# Mutating a nanobody against a Rhabditomorpha LYR protein

The target was the Complex 1 LYR protein domain-containing protein from Rhabditomorpha, possibly a single domain of it: MSSAITKSAWVQLYKQLQKEAEKIPQYNYRSFYHRRIRDHFVANRAVKDVEQQKKLFQEAQKELESLKRQVVFCSLYPHNKTIVEQKLGH

The starting binder was a nanobody (VHH): QVQLQESGGGLVQPGGSLRLSCAASGFTFSDYNMYWVRQAPEKGLEWVSTIMHFYNRMYYKESVKGRFTVSRDNAKNTLYLQMNSLKPEDAAQYYCATILYNSNGELQEYRGQGTQVTVSS

A model of the two together, with the target as the first chain:
């Protein structure tokens, strides 16, 4: 097992995330996930530190698992409609 | 074992308010999206609200937007639903829910026993 995260591993995980997000039937959830996945991929590809790369890769793997759970919920309850975004603040 | 226990339901007049709570145990609450769903008599379960674990994002069924607020306290493993301006159409059994792997390695919905909300004049 390499200690560094390869570019190929990043690209493969990104593709898995986007493929899973595409399964979401509700446009607003799906668009949110596509945008977030892209933004995180762009930010993470610039990271040079190996230990930080590993942490970010593990976080993205946890996000894939969370997204799989969200897909199951959205499939059970296809009537998800309106976003009211509220930020967790100071 | 996974446990979800809803509370805070009751009888209220139209326009009134209730705050529901859901106590969670048996999983790492802060890692999971949480949901409110409801079931009116002789109707199917319907989604009400979602609160995500990674994001500062909440989602609402259109008919409750602006009246209901979902929140969570990860330190107390508790999910909340503040319901204001209640209408007769909101009367239902309310459940909190999440999605977890079962013993067969399959993703499955888990819900509590629910708490009853009754709205009548």
């Amino acid at each position: 097992m390499s200690s560094a995260i390869t570019k190929s591993a990043w690209v493969q995980l990104y593709k898995q995330l986007q493929k899973e997000a595409e399964k979401i039937p509700q446009y607003n959830y799906r668009s949110f996930y596509h945008r977030r996945i892209r933004d995180h991929f762009v930010a993470n590809r610039a990271v040079k530190d190996v230990e930080q790369q590993k942490k970010l890769f593990q976080e993205a793997q946890k996000e894939l698992e969370s997204l799989k759970r969200q897909v199951v919920f959205c499939s059970l309850y296809p009537h998800n409609k309106t976003i009211v975004e509220q930020k967790l603040g100071h | 074992q996974v446990q979800l226990q809803e509370s805070g339901g009751g009888l209220v007049q139209p326009g009134g308010s209730l705050r529901l709570s859901c106590a969670a145990s048996g999983f790492t609450f802060s890692d999971y999206n949480m949901y409110w769903v409801r079931q009116a008599p002789e109707k199917g379960l319907e989604w009400v609200s979602t609160i995500m674990h990674f994001y500062n994002r909440m989602y609402y069924k259109e008919s409750v937007k602006g009246r209901f607020t979902v929140s969570r306290d990860n330190a107390k493993n508790t999910l909340y639903l503040q319901m204001n301006s209640l209408k007769p159409e909101d009367a239902a059994q309310y459940y909190c829910a999440t999605i977890l792997y079962n013993s067969n390695g399959e993703l499955q919905e888990y819900r509590g026993q629910g708490t009853q909300v009754t709205v009548s004049s």

The site was largely helical. The target's Y29, F32 and Y33 faced the nanobody's CDR2 loop, its R69 and Q70 met CDR1, and its V72, F73, L76 and Y77 lay against CDR3 and the framework. Residues are numbered sequentially along each chain, without an antibody numbering scheme.

All structures and changes in binding described here were computed, not measured. Each candidate was compared with its parent, the best design up to that point.

## M52F and L100G

Together, M52F and L100G were predicted to improve binding. In CDR2, M52 had rested against the target's Y29 and Y33; phenylalanine kept both and added F32, plausibly because a ring suited this aromatic cluster. Position 100 in CDR3 made no lasting target contact before or after, though its share of the gain could not be separated. Both mutations were carried forward.

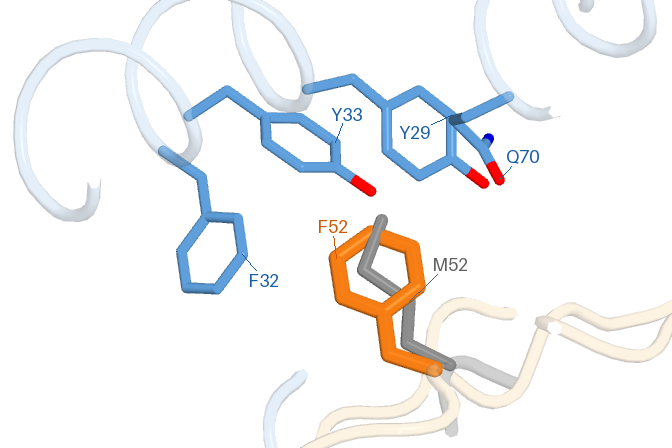
M52F beside target Y29, F32, Y33 and Q70, with the old side chain gray, the new one orange and target residues blue. These views use one predicted model apiece and draw its polar contacts as dashes; the text counts only contacts that most of the models share.

## Y35K and I99E

The pair Y35K and I99E was expected to reduce affinity severely. In the parent, Y35 of CDR1 hydrogen-bonded to the target's Q70 and leaned on F73, while I99 of CDR3 touched its R69, V72 and F73. The candidate could not be placed reliably, so its contacts were unknown. Burying two charges against a largely nonpolar surface was a likely cost.

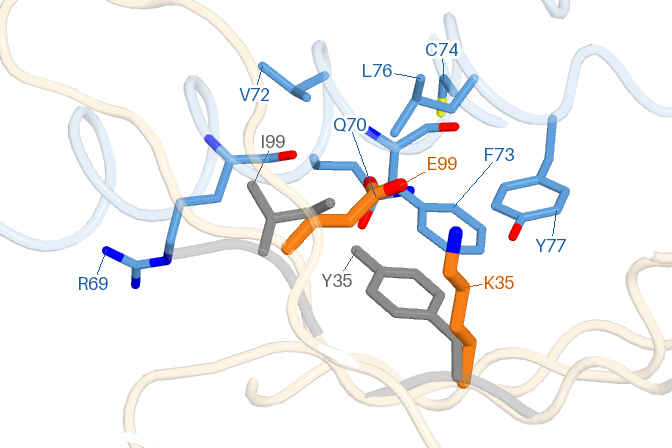
Y35K and I99E laid onto the parent's pose, near target R69, Q70, V72 and F73.

## Y35F

Y35F was predicted to be harmless, with no clear gain. The hydrogen bond to the target's Q70 disappeared, but the ring still met Q70 and F73, suggesting that it mattered more than the hydroxyl. The parent kept its tyrosine.

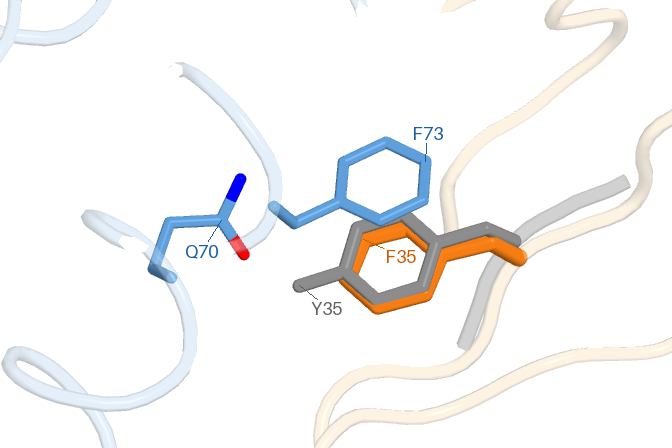
Y35F with target Q70 and F73.

## F54Y

With F54Y, the modelled interaction stayed about the same, and the parent was retained. This CDR2 phenylalanine had touched the target's F32, Y33 and R36, whereas tyrosine touched only R36. Aromatic contacts from this position were apparently dispensable.

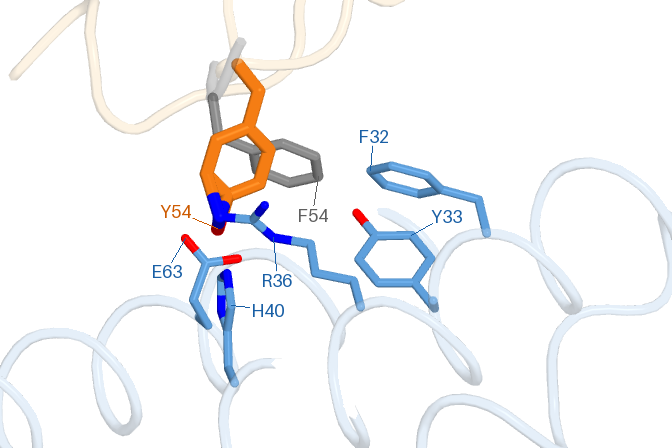
F54Y with target F32, Y33 and R36.

## F54I and Y55E

The candidate carrying F54I and Y55E was predicted to bind more tightly and became the parent. Isoleucine preserved contact with the target's F32 and R36. Y55 had lacked a steady partner, but glutamate lay against the target's F32 and formed salt bridges with R35 and R36. Charge pairing was the likeliest explanation, although neither mutation was tried alone.

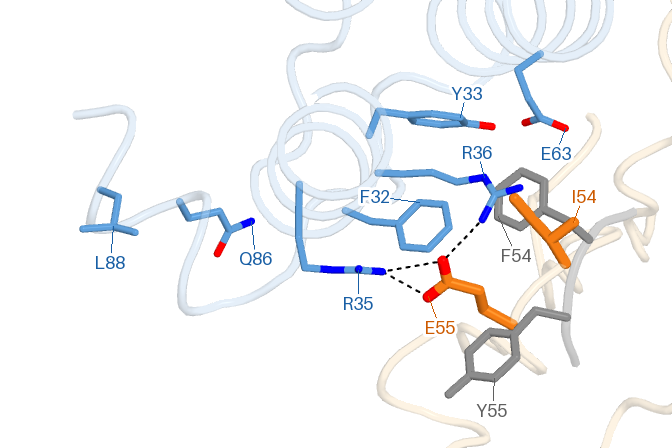
F54I and Y55E with target F32, Y33, R35 and R36.

## I99V

I99V was expected to leave affinity essentially unchanged and was not adopted. Valine, also branched and nonpolar but one carbon smaller, reached the same target residues: R69, V72 and F73.

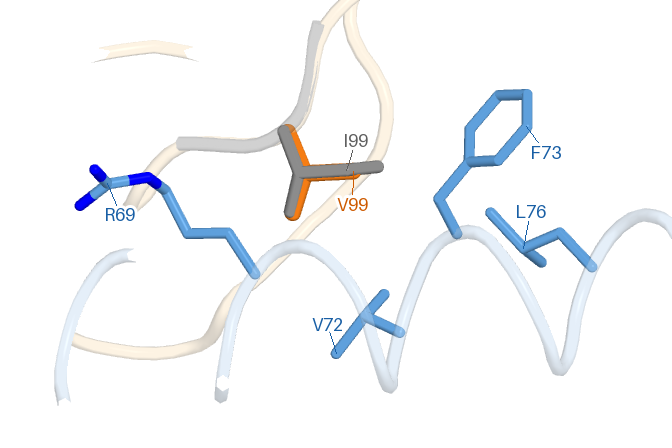
I99V with target R69, V72 and F73.

## Y59L and E109M

Combining Y59L with E109M was predicted to impair binding. In CDR2, leucine kept tyrosine's contact with the target's Y29 but exchanged N28 for V84. In CDR3, E109 had lain against the target's L76 and Y77 and hydrogen-bonded to the latter; methionine only grazed that patch. The nanobody shifted, and its T50 lost hold of the target's Y29. Either mutation could have been responsible.

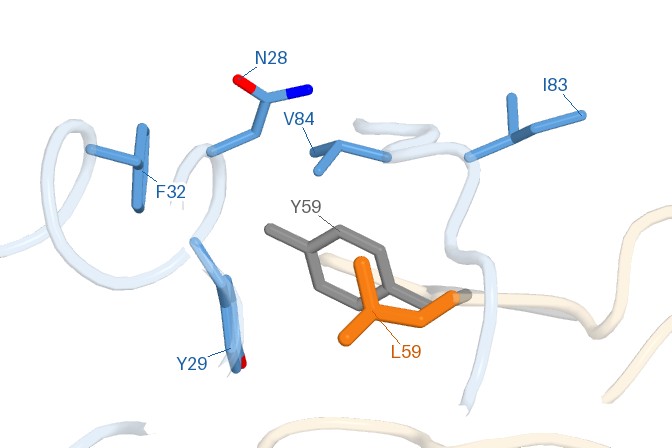
Y59L with target N28, Y29 and V84.

## T50W

The modelled interaction got weaker with T50W. Tryptophan at this CDR2 position touched the target's Y29 and Q70 but gave up threonine's hydrogen bond to Y29. Its bulk probably disturbed the loop, since the binder's F52 lost contact with target Y29, H53 its hydrogen bond to target S66, and I54 its contact with target F32.

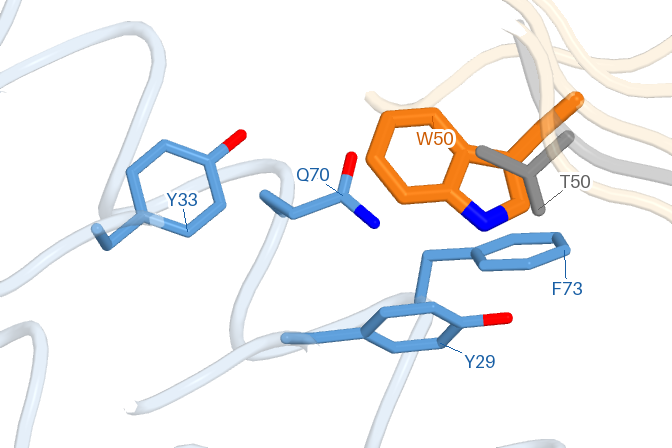
T50W with target Y29, Y33, Q70 and F73.

## I54K

I54K was predicted to be harmful. Lysine traded isoleucine's contacts with the target's F32 and R36 for a salt bridge to E63, while the binder's E55 lost its bridge to target R35. A positive charge near the target's arginines may have disrupted more than its new ion pair repaid.

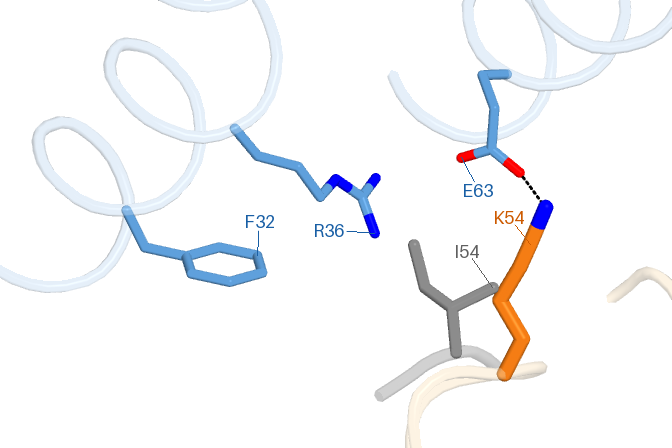
I54K with target F32, R36 and E63.

## Y32P and Y59E

With Y32P and Y59E, the nanobody was predicted to bind more weakly. Proline in CDR1 hardly reached the target's R69, on which tyrosine had rested, and E59 kept contact with target Y29 but not N28. The binder moved, and its D31 lost a salt bridge to target K62 and a backbone hydrogen bond to R69. Losing either ring, or constraining the backbone with proline, might have explained the result.

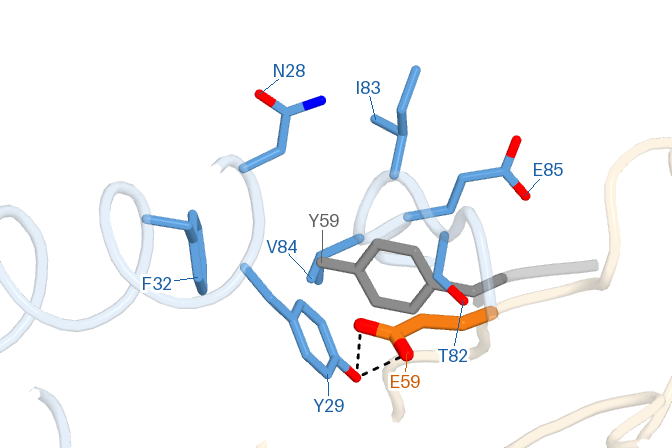
Y59E with target N28, Y29 and F32.

## N33F and F52M

N33F, paired with the reversion F52M, made the modelled interaction far weaker. The binder's N33 had hydrogen-bonded to the target's Y33 and Q70; phenylalanine, unable to do so, lay against R69, Q70 and F73. M52 merely brushed target Q70, leaving the aromatic cluster that F52 had occupied. The pose changed, and the binder's Y35 also lost Q70, suggesting that the damage spread beyond the mutated positions.

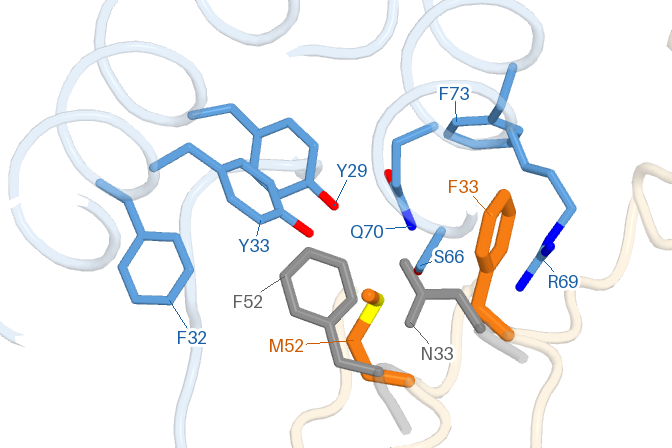
N33F and F52M with target Y29, F32, Y33, R69, Q70 and F73.

## R57P

R57P was expected to enhance affinity, and this candidate became the parent. Both arginine and proline touched the target's F32, but arginine had also placed a positive charge near its R35. Relief of that repulsion was a plausible cause, perhaps helped by a stiffer CDR2. The binder's F52, H53 and I54 gained close contacts with target Q70, S66 and E63 respectively, although H53 lost a hydrogen bond to E63.

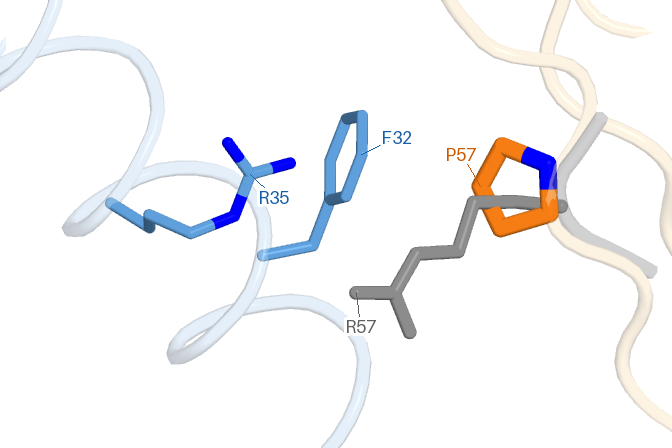
R57P with target F32 and R35.

## E55Q and G100Y

Introducing E55Q and G100Y was predicted to impair binding. Glutamine, similar to glutamate in size but neutral, lost the salt bridges to the target's R35 and R36 and only skimmed F32 and R36. Position 100 still had no stable target contact. The lost charge was the more evident explanation, though an effect of tyrosine on CDR3 shape remained possible.

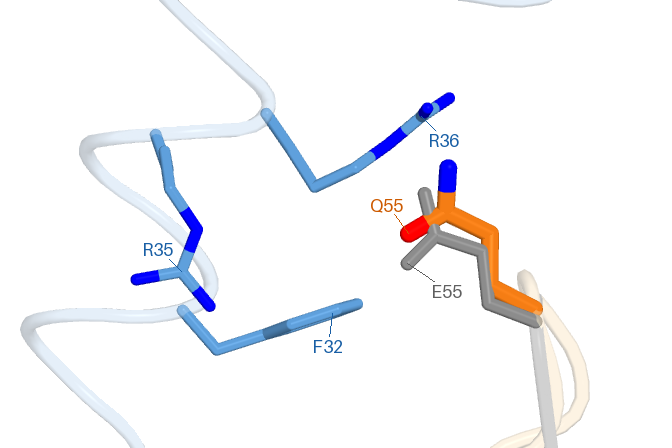
E55Q with target F32, R35 and R36.

## Y35V and I99W

The candidate with Y35V and I99W was predicted to bind far more weakly. The parent's residues had both met the target's F73, with Y35 also engaging Q70, but no dependable arrangement emerged for their replacements. Removing a ring at one position while forcing a large one into the other may have spoiled the fit.

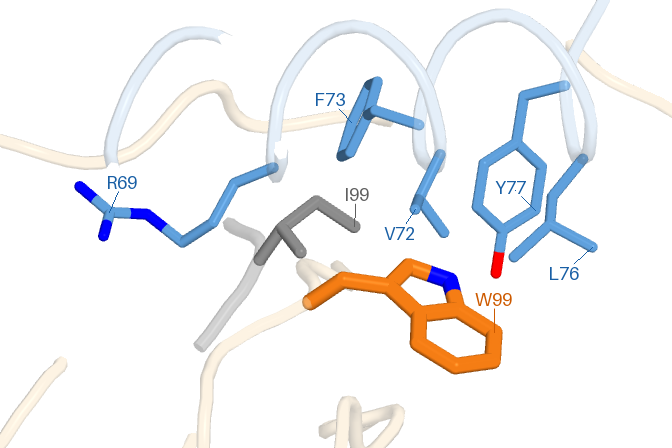
I99W with target R69, V72, F73 and L76.

## Y59A

Y59A alone was expected to reduce affinity sharply. Alanine still touched the target's Y29 but no longer N28. Elsewhere, the binder's N33 lost its hydrogen bond to target Y33, and T50 and I54 lost their close fit against target Y29 and F32. The tyrosine therefore seemed to support the surrounding interface as well as covering its own patch.

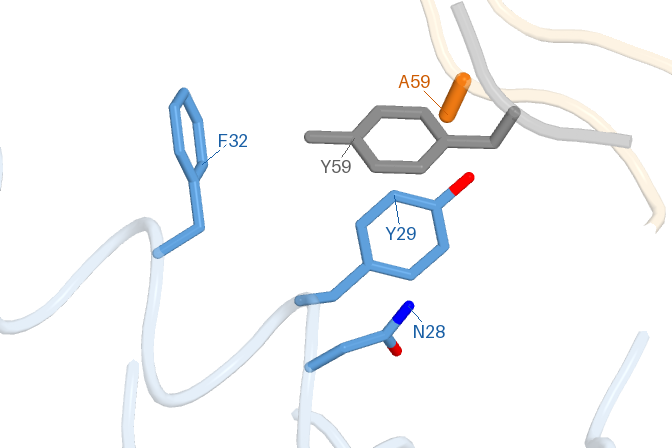
Y59A with target N28, Y29 and F32.

## N33S and L107F

N33S with L107F was predicted to be very harmful. Serine, shorter than asparagine, lost the hydrogen bonds to the target's Y33 and Q70 and found no steady substitute. In CDR3, F107 met the target's K68, R69 and V72 just as leucine had. The contacts pointed to position 33, without excluding a cost from the larger ring.

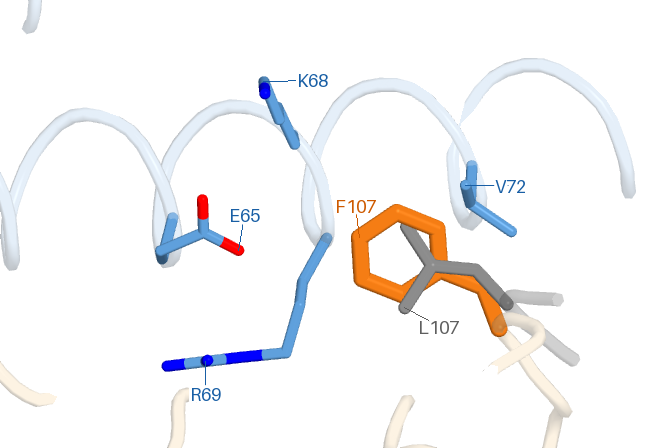
L107F with target K68, R69 and V72.

## F52Y and E109I

The modelled interaction became much weaker with F52Y and E109I. Of the target's Y29, F32, Y33 and Q70, all touched by F52, tyrosine kept only Y33. Isoleucine stayed against target L76 and Y77 but could not keep glutamate's hydrogen bond. The nanobody shifted, and its N33 and T50 lost hydrogen bonds to target Y33 and Y29. A poorly accommodated hydroxyl, the missing bond to Y77, or both could have been the cause.

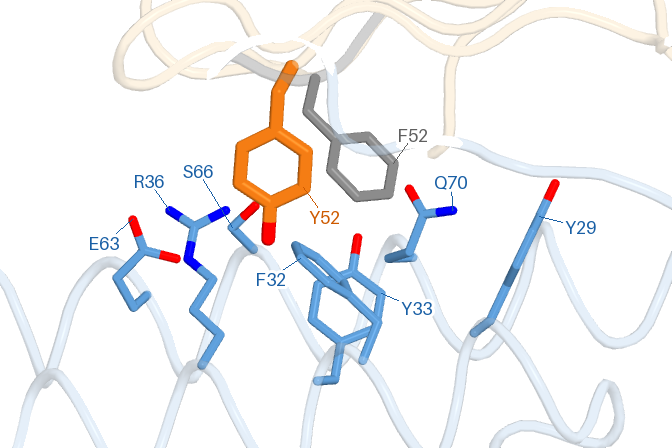
F52Y with target Y29, F32, Y33 and Q70.

## The design with M52F, F54I, Y55E, R57P and L100G

The best design overall was the candidate that introduced R57P: QVQLQESGGGLVQPGGSLRLSCAASGFTFSDYNMYWVRQAPEKGLEWVSTIFHIENPMYYKESVKGRFTVSRDNAKNTLYLQMNSLKPEDAAQYYCATIGYNSNGELQEYRGQGTQVTVSS

It was predicted to bind far more tightly than the starting nanobody, and its interface was modelled with confidence. All its mutations except L100G lay in CDR2.

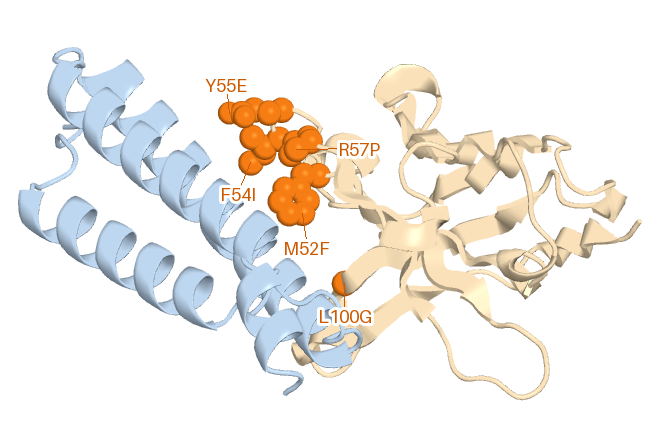
The final complex, with the target pale blue, the binder pale orange and side chains that differ from the start as orange spheres.

## What the target wanted from a binder

Around the target's Y29, F32 and Y33, the predictions favored phenylalanine at binder position 52, tyrosine at 59 and a small hydrogen-bonding threonine at 50. Beside the target's R35 and R36, they favored a negative charge at 55, an uncharged residue such as isoleucine at 54, and proline over arginine at 57.

Across the rest of the site, the preferred designs kept asparagine at 33 to bond with target Y33 and Q70, an aromatic ring at 35 and a branched nonpolar residue at 99 against target F73, and glutamate at 109 to bond with target Y77. The evidence for positions 33, 52, 55 and 109 came only from paired mutations and was less certain.

The predictions argued against positive charge near the target's arginines, great bulk at 50 and truncation at 59, and against jointly giving 35 and 99 charges or very different sizes. A new contact was generally a poor trade in the models when neighboring residues lost their hold.